# Nanobody binding to a lipocalin-like protein from Thermoflexibacter ruber

A site that mixes acidic side chains, exposed backbone and hydrophobic groups poses a chemical problem: a binder must cover the greasy parts while leaving the polar atoms with partners. Here the site belongs to a lipocalin-like domain-containing protein from Thermoflexibacter ruber, and the binder is a nanobody. All structures, and all judgments of whether a mutation strengthens, weakens or preserves binding, are computed rather than measured.

Target: MKRLLTCTIFILFAFYTVSCTNQQVAITIASILSQGSGTWKVSYAKFGDEEAPAGMYDGFLIVFKSNGSYSVTNPKGSAVAPTTQPTGTWKEGTRNTVIFDGTVTVREVSGTLRSNKVIFEWEVSIPGKVTTTYRIELVKV

Starting nanobody: DVQLVESGGGLVQPGGSLRLSCAASESVLGIGWVAWYRQGPGEQRELVAVIFSSGITWYADSVKGRFTISRDNAKNMVYLLMSNLRPEDTAVYYCNRERSGPWGQGTQVTVSS

Predicted structure:
Amino acid sequence: MKRLLTCTIFILFAFYTVSCTNQQVAITIASILSQGSGTWKVSYAKFGDEEAPAGMYDGFLIVFKSNGSYSVTNPKGSAVAPTTQPTGTWKEGTRNTVIFDGTVTVREVSGTLRSNKVIFEWEVSIPGKVTTTYRIELVKV
Amino acid sequence: DVQLVESGGGLVQPGGSLRLSCAASESVLGIGWVAWYRQGPGEQRELVAVIFSSGITWYADSVKGRFTISRDNAKNMVYLLMSNLRPEDTAVYYCNRERSGPWGQGTQVTVSS
């Protein structure tokens, strides 16, 4: 957690006082995702118990903008992310979640938020198949 | 460890078809996904198609609609059926699996008039 110390000086009747407050700046998933360029690549993907084959997510990039939009570069056409479009919306949900396009909720599961790595998991249901947990690991470019 | 051996390559004319085979040296039960890769002259190896243990498939955009990957569990085989072949499909084709070891020898596909 980052801490911000703010001090205010008051002058009353030829006296003055110093008042300091300690403001704790919350680090959120949203602030981490959109910080700087907001550009992330997939470093790992897993579908249920099966790791993605090498090359499946080569060149995949996602950009999270602070205005709540995202854009995806996906030259291999892989279904590694919770997005189905090249552009869309994202927002922070409750309890360390991110909501894509108002429809797909993913959980950040690293246990410790880091400025350069996030891990998302979500459930995917395909008719006639067992519901499968998808996992991706993103690293900041 | 299960070893995978590629076969079925050859010389074929543009527009033609060819079926590649990926044979397991031992039982394929429980090996996870199997994938085909290819490497053209002077190029890096690229992923072409995947069949996951669930039976779900994935194809690179360059081959989608022309190539079909399938699995025959009774024969311990994975196939790549290639249709409407183009000169740019010329490559050495490799199969590989989840938690793969070293690459096999591959099988050469040449599409030439």

Numbering is sequential along each chain, with no antibody scheme. Each variant mutates the current lead, the best nanobody so far.

## CDR1 and CDR2 at the target's acidic loop

W33D replaces a CDR1 tryptophan that rests against target P53 and hydrogen-bonds with target E50 and E51. With this mutation, the nanobody is predicted to bind far less strongly. No reliable complex emerges, plausibly because aspartate removes the ring covering the proline and brings negative charge to an acidic loop.

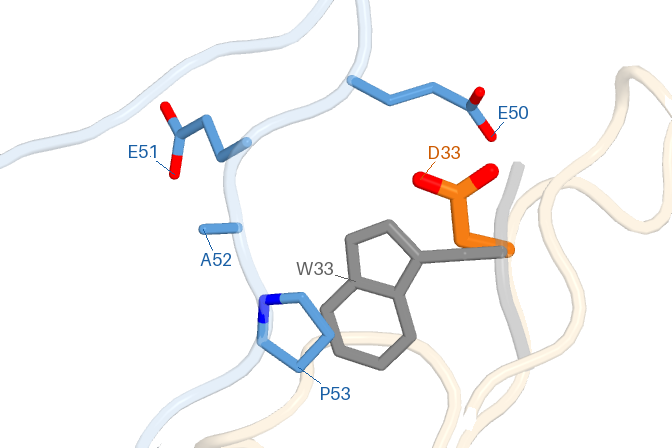
W33D overlaid on the earlier pose, with the old side chain gray, the new one orange and target E50 to P53 blue. In every panel, a dashed line is a polar contact in that particular model; some don't hold up in repeat predictions, and the text doesn't count them.

F52N, S53K and E98L come together. Binder F52 touches target F47, E50, P53 and M56, binder S53 hydrogen-bonds to target E50, and binder E98 contacts target E50 and E51. Judged against the current lead, the set greatly diminishes predicted binding. The variant cannot be placed reliably; lost hydrophobic contact is one possible cause.

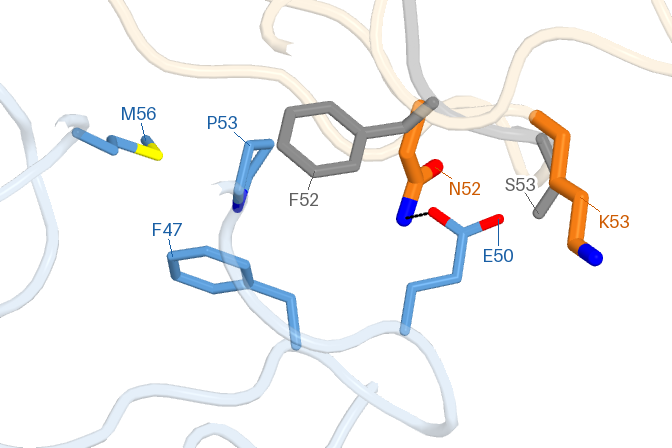
F52N and S53K with target F47, E50, P53 and M56.

G32S and S53T change a glycine that grazes target E50 and the serine bonded to it. In the model, this variant looks like a wash and is not kept. Threonine preserves the hydrogen bonds, presumably because it retains a hydroxyl, and leans on target E50, while binder E98 loses its packing there.

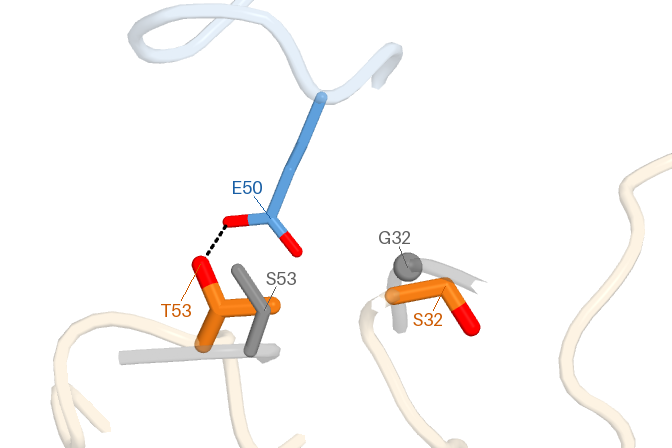
G32S and S53T with target E50.

G32Y and W58Q change that glycine and a tryptophan lying against target M56 and S78. With both mutations, the nanobody is expected to bind far more weakly. No dependable pose results. Losing the broad indole or crowding the glycine's position could each be responsible.

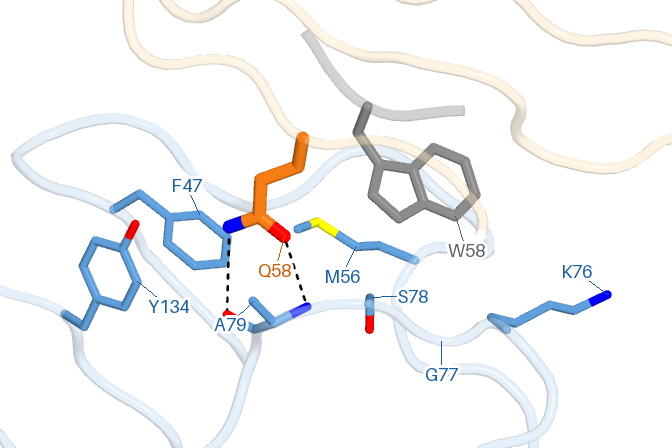
W58Q with target M56 and K76 to A79.

G32H, V50S and I56L alter the same glycine, a valine against target P53, and an isoleucine that brushes target I126. Relative to the current lead, predicted binding falls sharply. The binding geometry is uncertain, though serine may cover the target proline poorly.

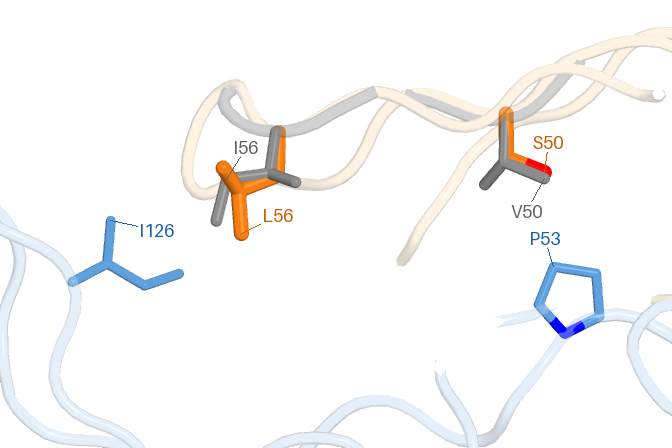
V50S and I56L overlaid on the earlier pose, with target P53 and I126.

S54D, I56S and E98K replace a serine that skims target E50 and K129, that isoleucine, and the glutamate beside target E50. Computationally, this looks like a large step backward. Lysine might be expected to suit the acidic loop, but without a trustworthy pose or single mutants, its effect is unknown.

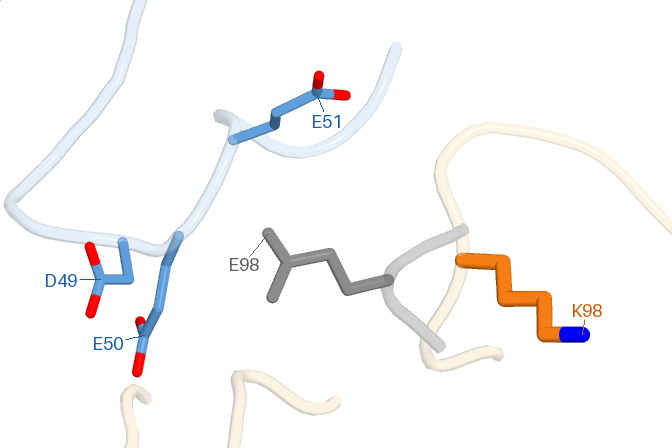
E98K with target D49, E50 and E51.

F52W, S53E, S54V and I56V rework the CDR2 stretch whose main contacts are target F47, E50, P53 and M56. So mutated, the nanobody is predicted to bind much less strongly. It finds no convincing placement; tryptophan's bulk or repulsion between the new glutamate and target E50 may contribute.

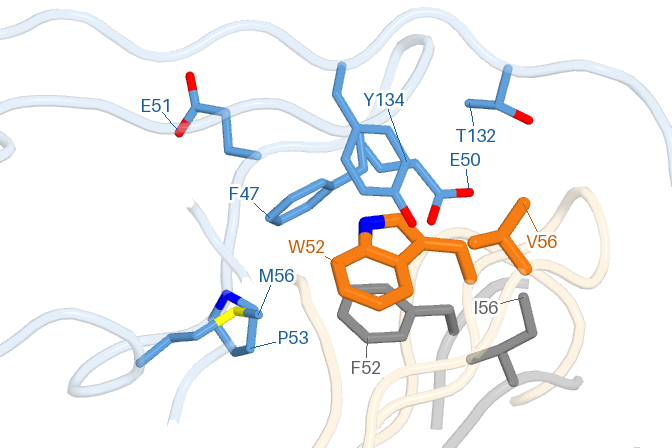
F52W and I56V with target F47, E50, P53, M56 and Y134.

## CDR3 and its neighbors

E98D shortens the glutamate that sits near the like charge of target E50 and hydrogen-bonds to the backbone of target E51. Against the current lead, still the starting nanobody, predicted binding is essentially unchanged, and the mutation is dropped. Binder D98 makes no lasting contact, but binder R99 may compensate, gaining a salt bridge to target E51 and a hydrogen bond to the backbone of target A52.

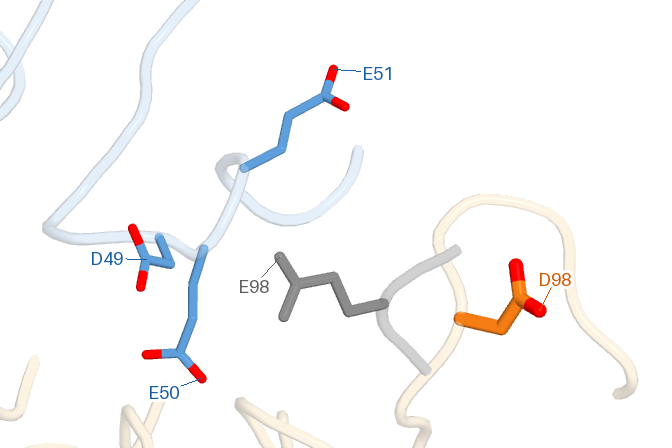
E98D with target D49, E50 and E51.

S100K changes a serine with no stable target contact. In the model, it looks like an improvement and becomes the current lead. The lysine also stays clear, so contacts do not explain the gain, although long-range attraction to the acidic loop is possible.

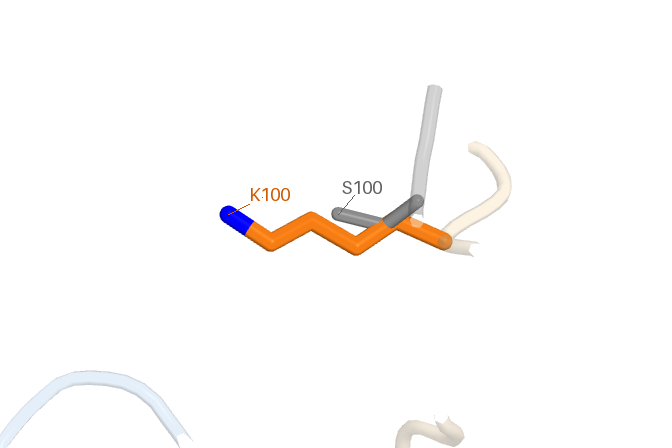
S100K, with no target residue near enough to draw.

E98R reverses the charge of the glutamate touching target E50 and E51. With this mutation, the nanobody is predicted to bind less strongly, so the current lead stands. The arginine fails to engage, while binder R99 picks up target E51 and A52. E98D makes the same trade at no cost, so these contacts leave the decline unexplained.

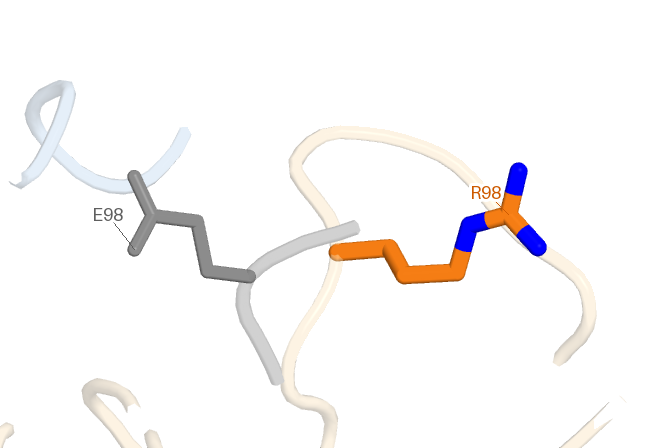
E98R, with the old binder overlaid on the new pose and no target residue close enough to draw.

F52L with E98R pairs that reversal with a change to the phenylalanine touching target F47, E50, P53 and M56. Judged against the current lead, the pair improves predicted binding, and both are kept. The pose shifts: binder L52 meets target F47 and Y134, and binder R98 forms a salt bridge with target E50. Binder W33 gains target F47 and A52, binder S53 moves from target E50 to T132, and binder Y37 loses its bond to target A54. Since E98R alone is unfavorable, the smaller leucine probably permits a pose in which arginine is useful. F52L alone is untested.

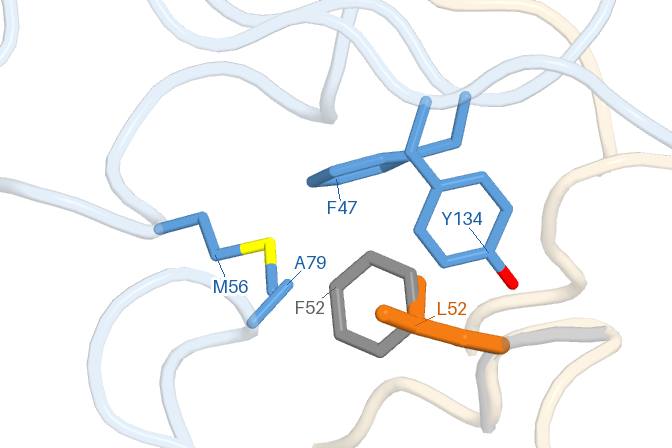
F52L, with the old binder overlaid on the new pose, beside target F47, M56, A79 and Y134.

## CDR2 and the target's strands

V28I, S53F, I56E and G101S come together. Of the old residues, only binder S53 has steady contacts, hydrogen-bonding to target T132 and Y134. The modelled variant looks like an improvement and becomes the current lead. Binder F53 spreads across target V124 to I126, V130 to T132 and Y134, keeping its backbone bond to the tyrosine. Binder E56 reaches target V80, A81 and T84, and binder Y59 pairs backbones with target S78, while binder R97 loses a salt bridge to target D49. Binder I28 and S101 stay out of contact. Burying the phenyl ring is a likely contributor, but no variant isolates S53F.

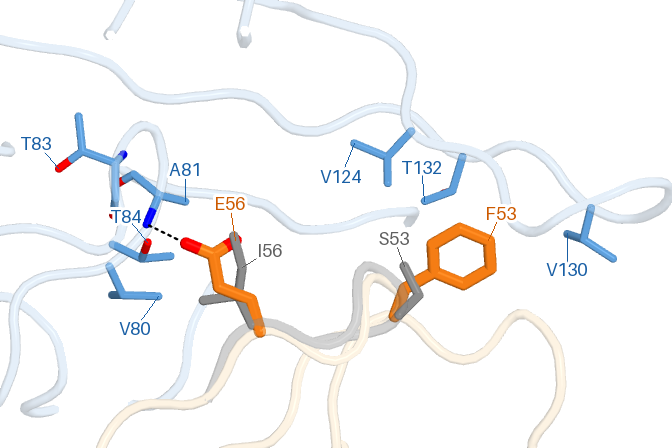
S53F and I56E with target V80, A81, T84, V124, V130 and T132.

L29I, S54A and G55R change a leucine against target I126 and V130, a serine hydrogen-bonded to target Y134, and a glycine without steady contacts. With these mutations, the nanobody is predicted to bind more strongly, and all are carried forward. Binder I29 retains only target I126, and binder R55 finds no stable partner. Binder A54 keeps its backbone bond and touches target V124, while binder E56 switches its hydrogen bond from target A81 to Y134. This exchange may match polar and nonpolar partners better, though individual contributions are unresolved.

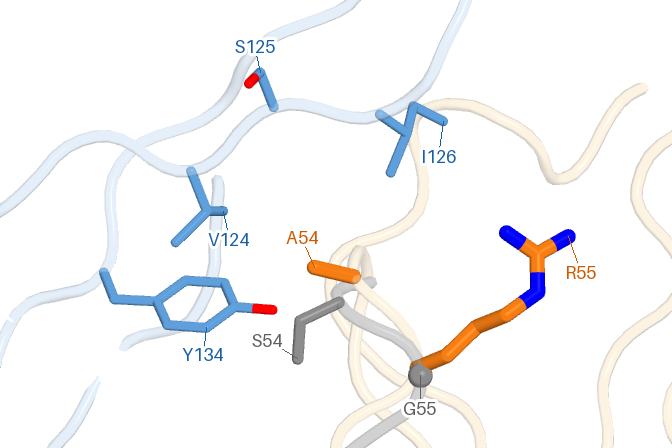
S54A and G55R with target V124, S125, I126 and Y134.

F53H swaps the phenyl ring lying across target V124, I126, V130 and their neighbors for an imidazole. Compared with the current lead, it diminishes predicted binding and is dropped. Histidine gains a hydrogen bond to the backbone of target V130 but loses target S125 and T131. A smaller, more polar ring probably suits this largely hydrophobic surface less well.

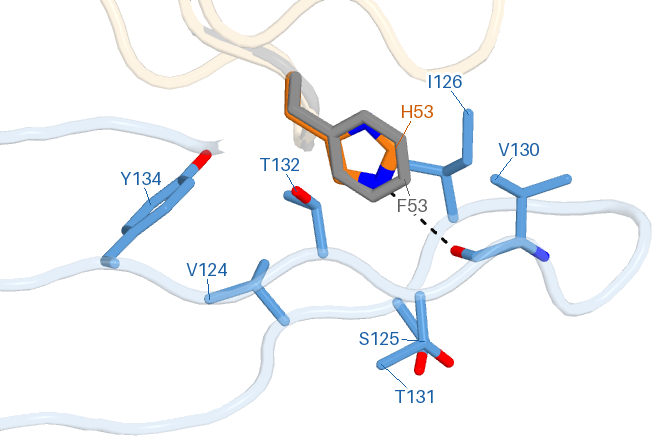
F53H with target V124 to I126, V130 to T132 and Y134.

A35P, F53W and A54T replace an alanine grazing target P53, the same phenylalanine, and the alanine against target V124. Frankly, the prediction looks like a large step backward. Binder P35 rests on target P53, binder W53 leaves target V130 to T132 for F47 and K129, and binder T54 moves to target I126. Hydrogen bonds from binder positions 53, 54 and 56 to target Y134 vanish. Added bulk may displace CDR2, or proline may distort the backbone near binder W33, which loses its bond to target E51.

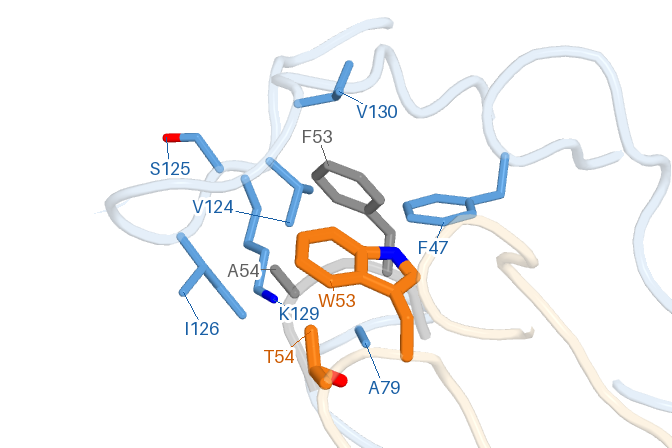
F53W and A54T with target F47, V124, S125, I126 and K129.

## The whole interface

The best design carries V28I, L29I, F52L, S53F, S54A, G55R, I56E, E98R, S100K and G101S, and is predicted to bind far better than the start.

Final nanobody: DVQLVESGGGLVQPGGSLRLSCAASESIIGIGWVAWYRQGPGEQRELVAVILFARETWYADSVKGRFTISRDNAKNMVYLLMSNLRPEDTAVYYCNRRRKSPWGQGTQVTVSS

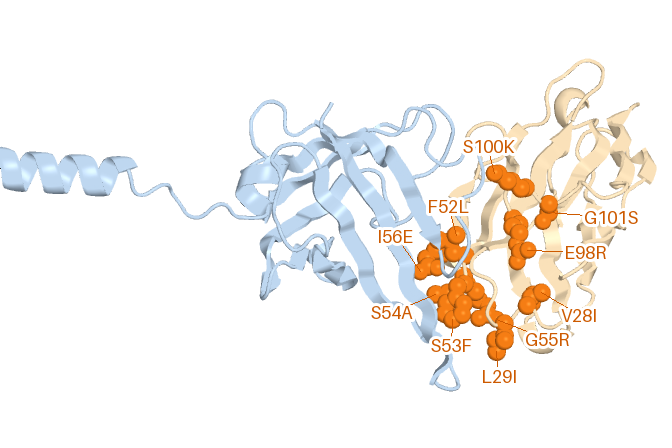
The final complex, with the target pale blue, the binder pale orange and mutated side chains as orange spheres.

The predictions favor a hydrophobic core: binder W33, L47 and V50 around target P53, binder W58 along target M56 and K76 to S78, and binder F53 across the strands. Beside that phenylalanine they favor leucine at 52, a small residue at 54, and glutamate at 56 bonded to target Y134. Binder R98 and R99 suit target E50 and E51, although arginine at 98 is favored only alongside leucine at 52. Lysine at binder 100 helps without direct contact.

In the binder, the predictions argue against aspartate at 33 and histidine at 53. Less certainly, because the mutations come in groups, they disfavor polar replacements at 50, 52 and 58, large rings at 32, proline at 35 and tryptophan at 52 or 53.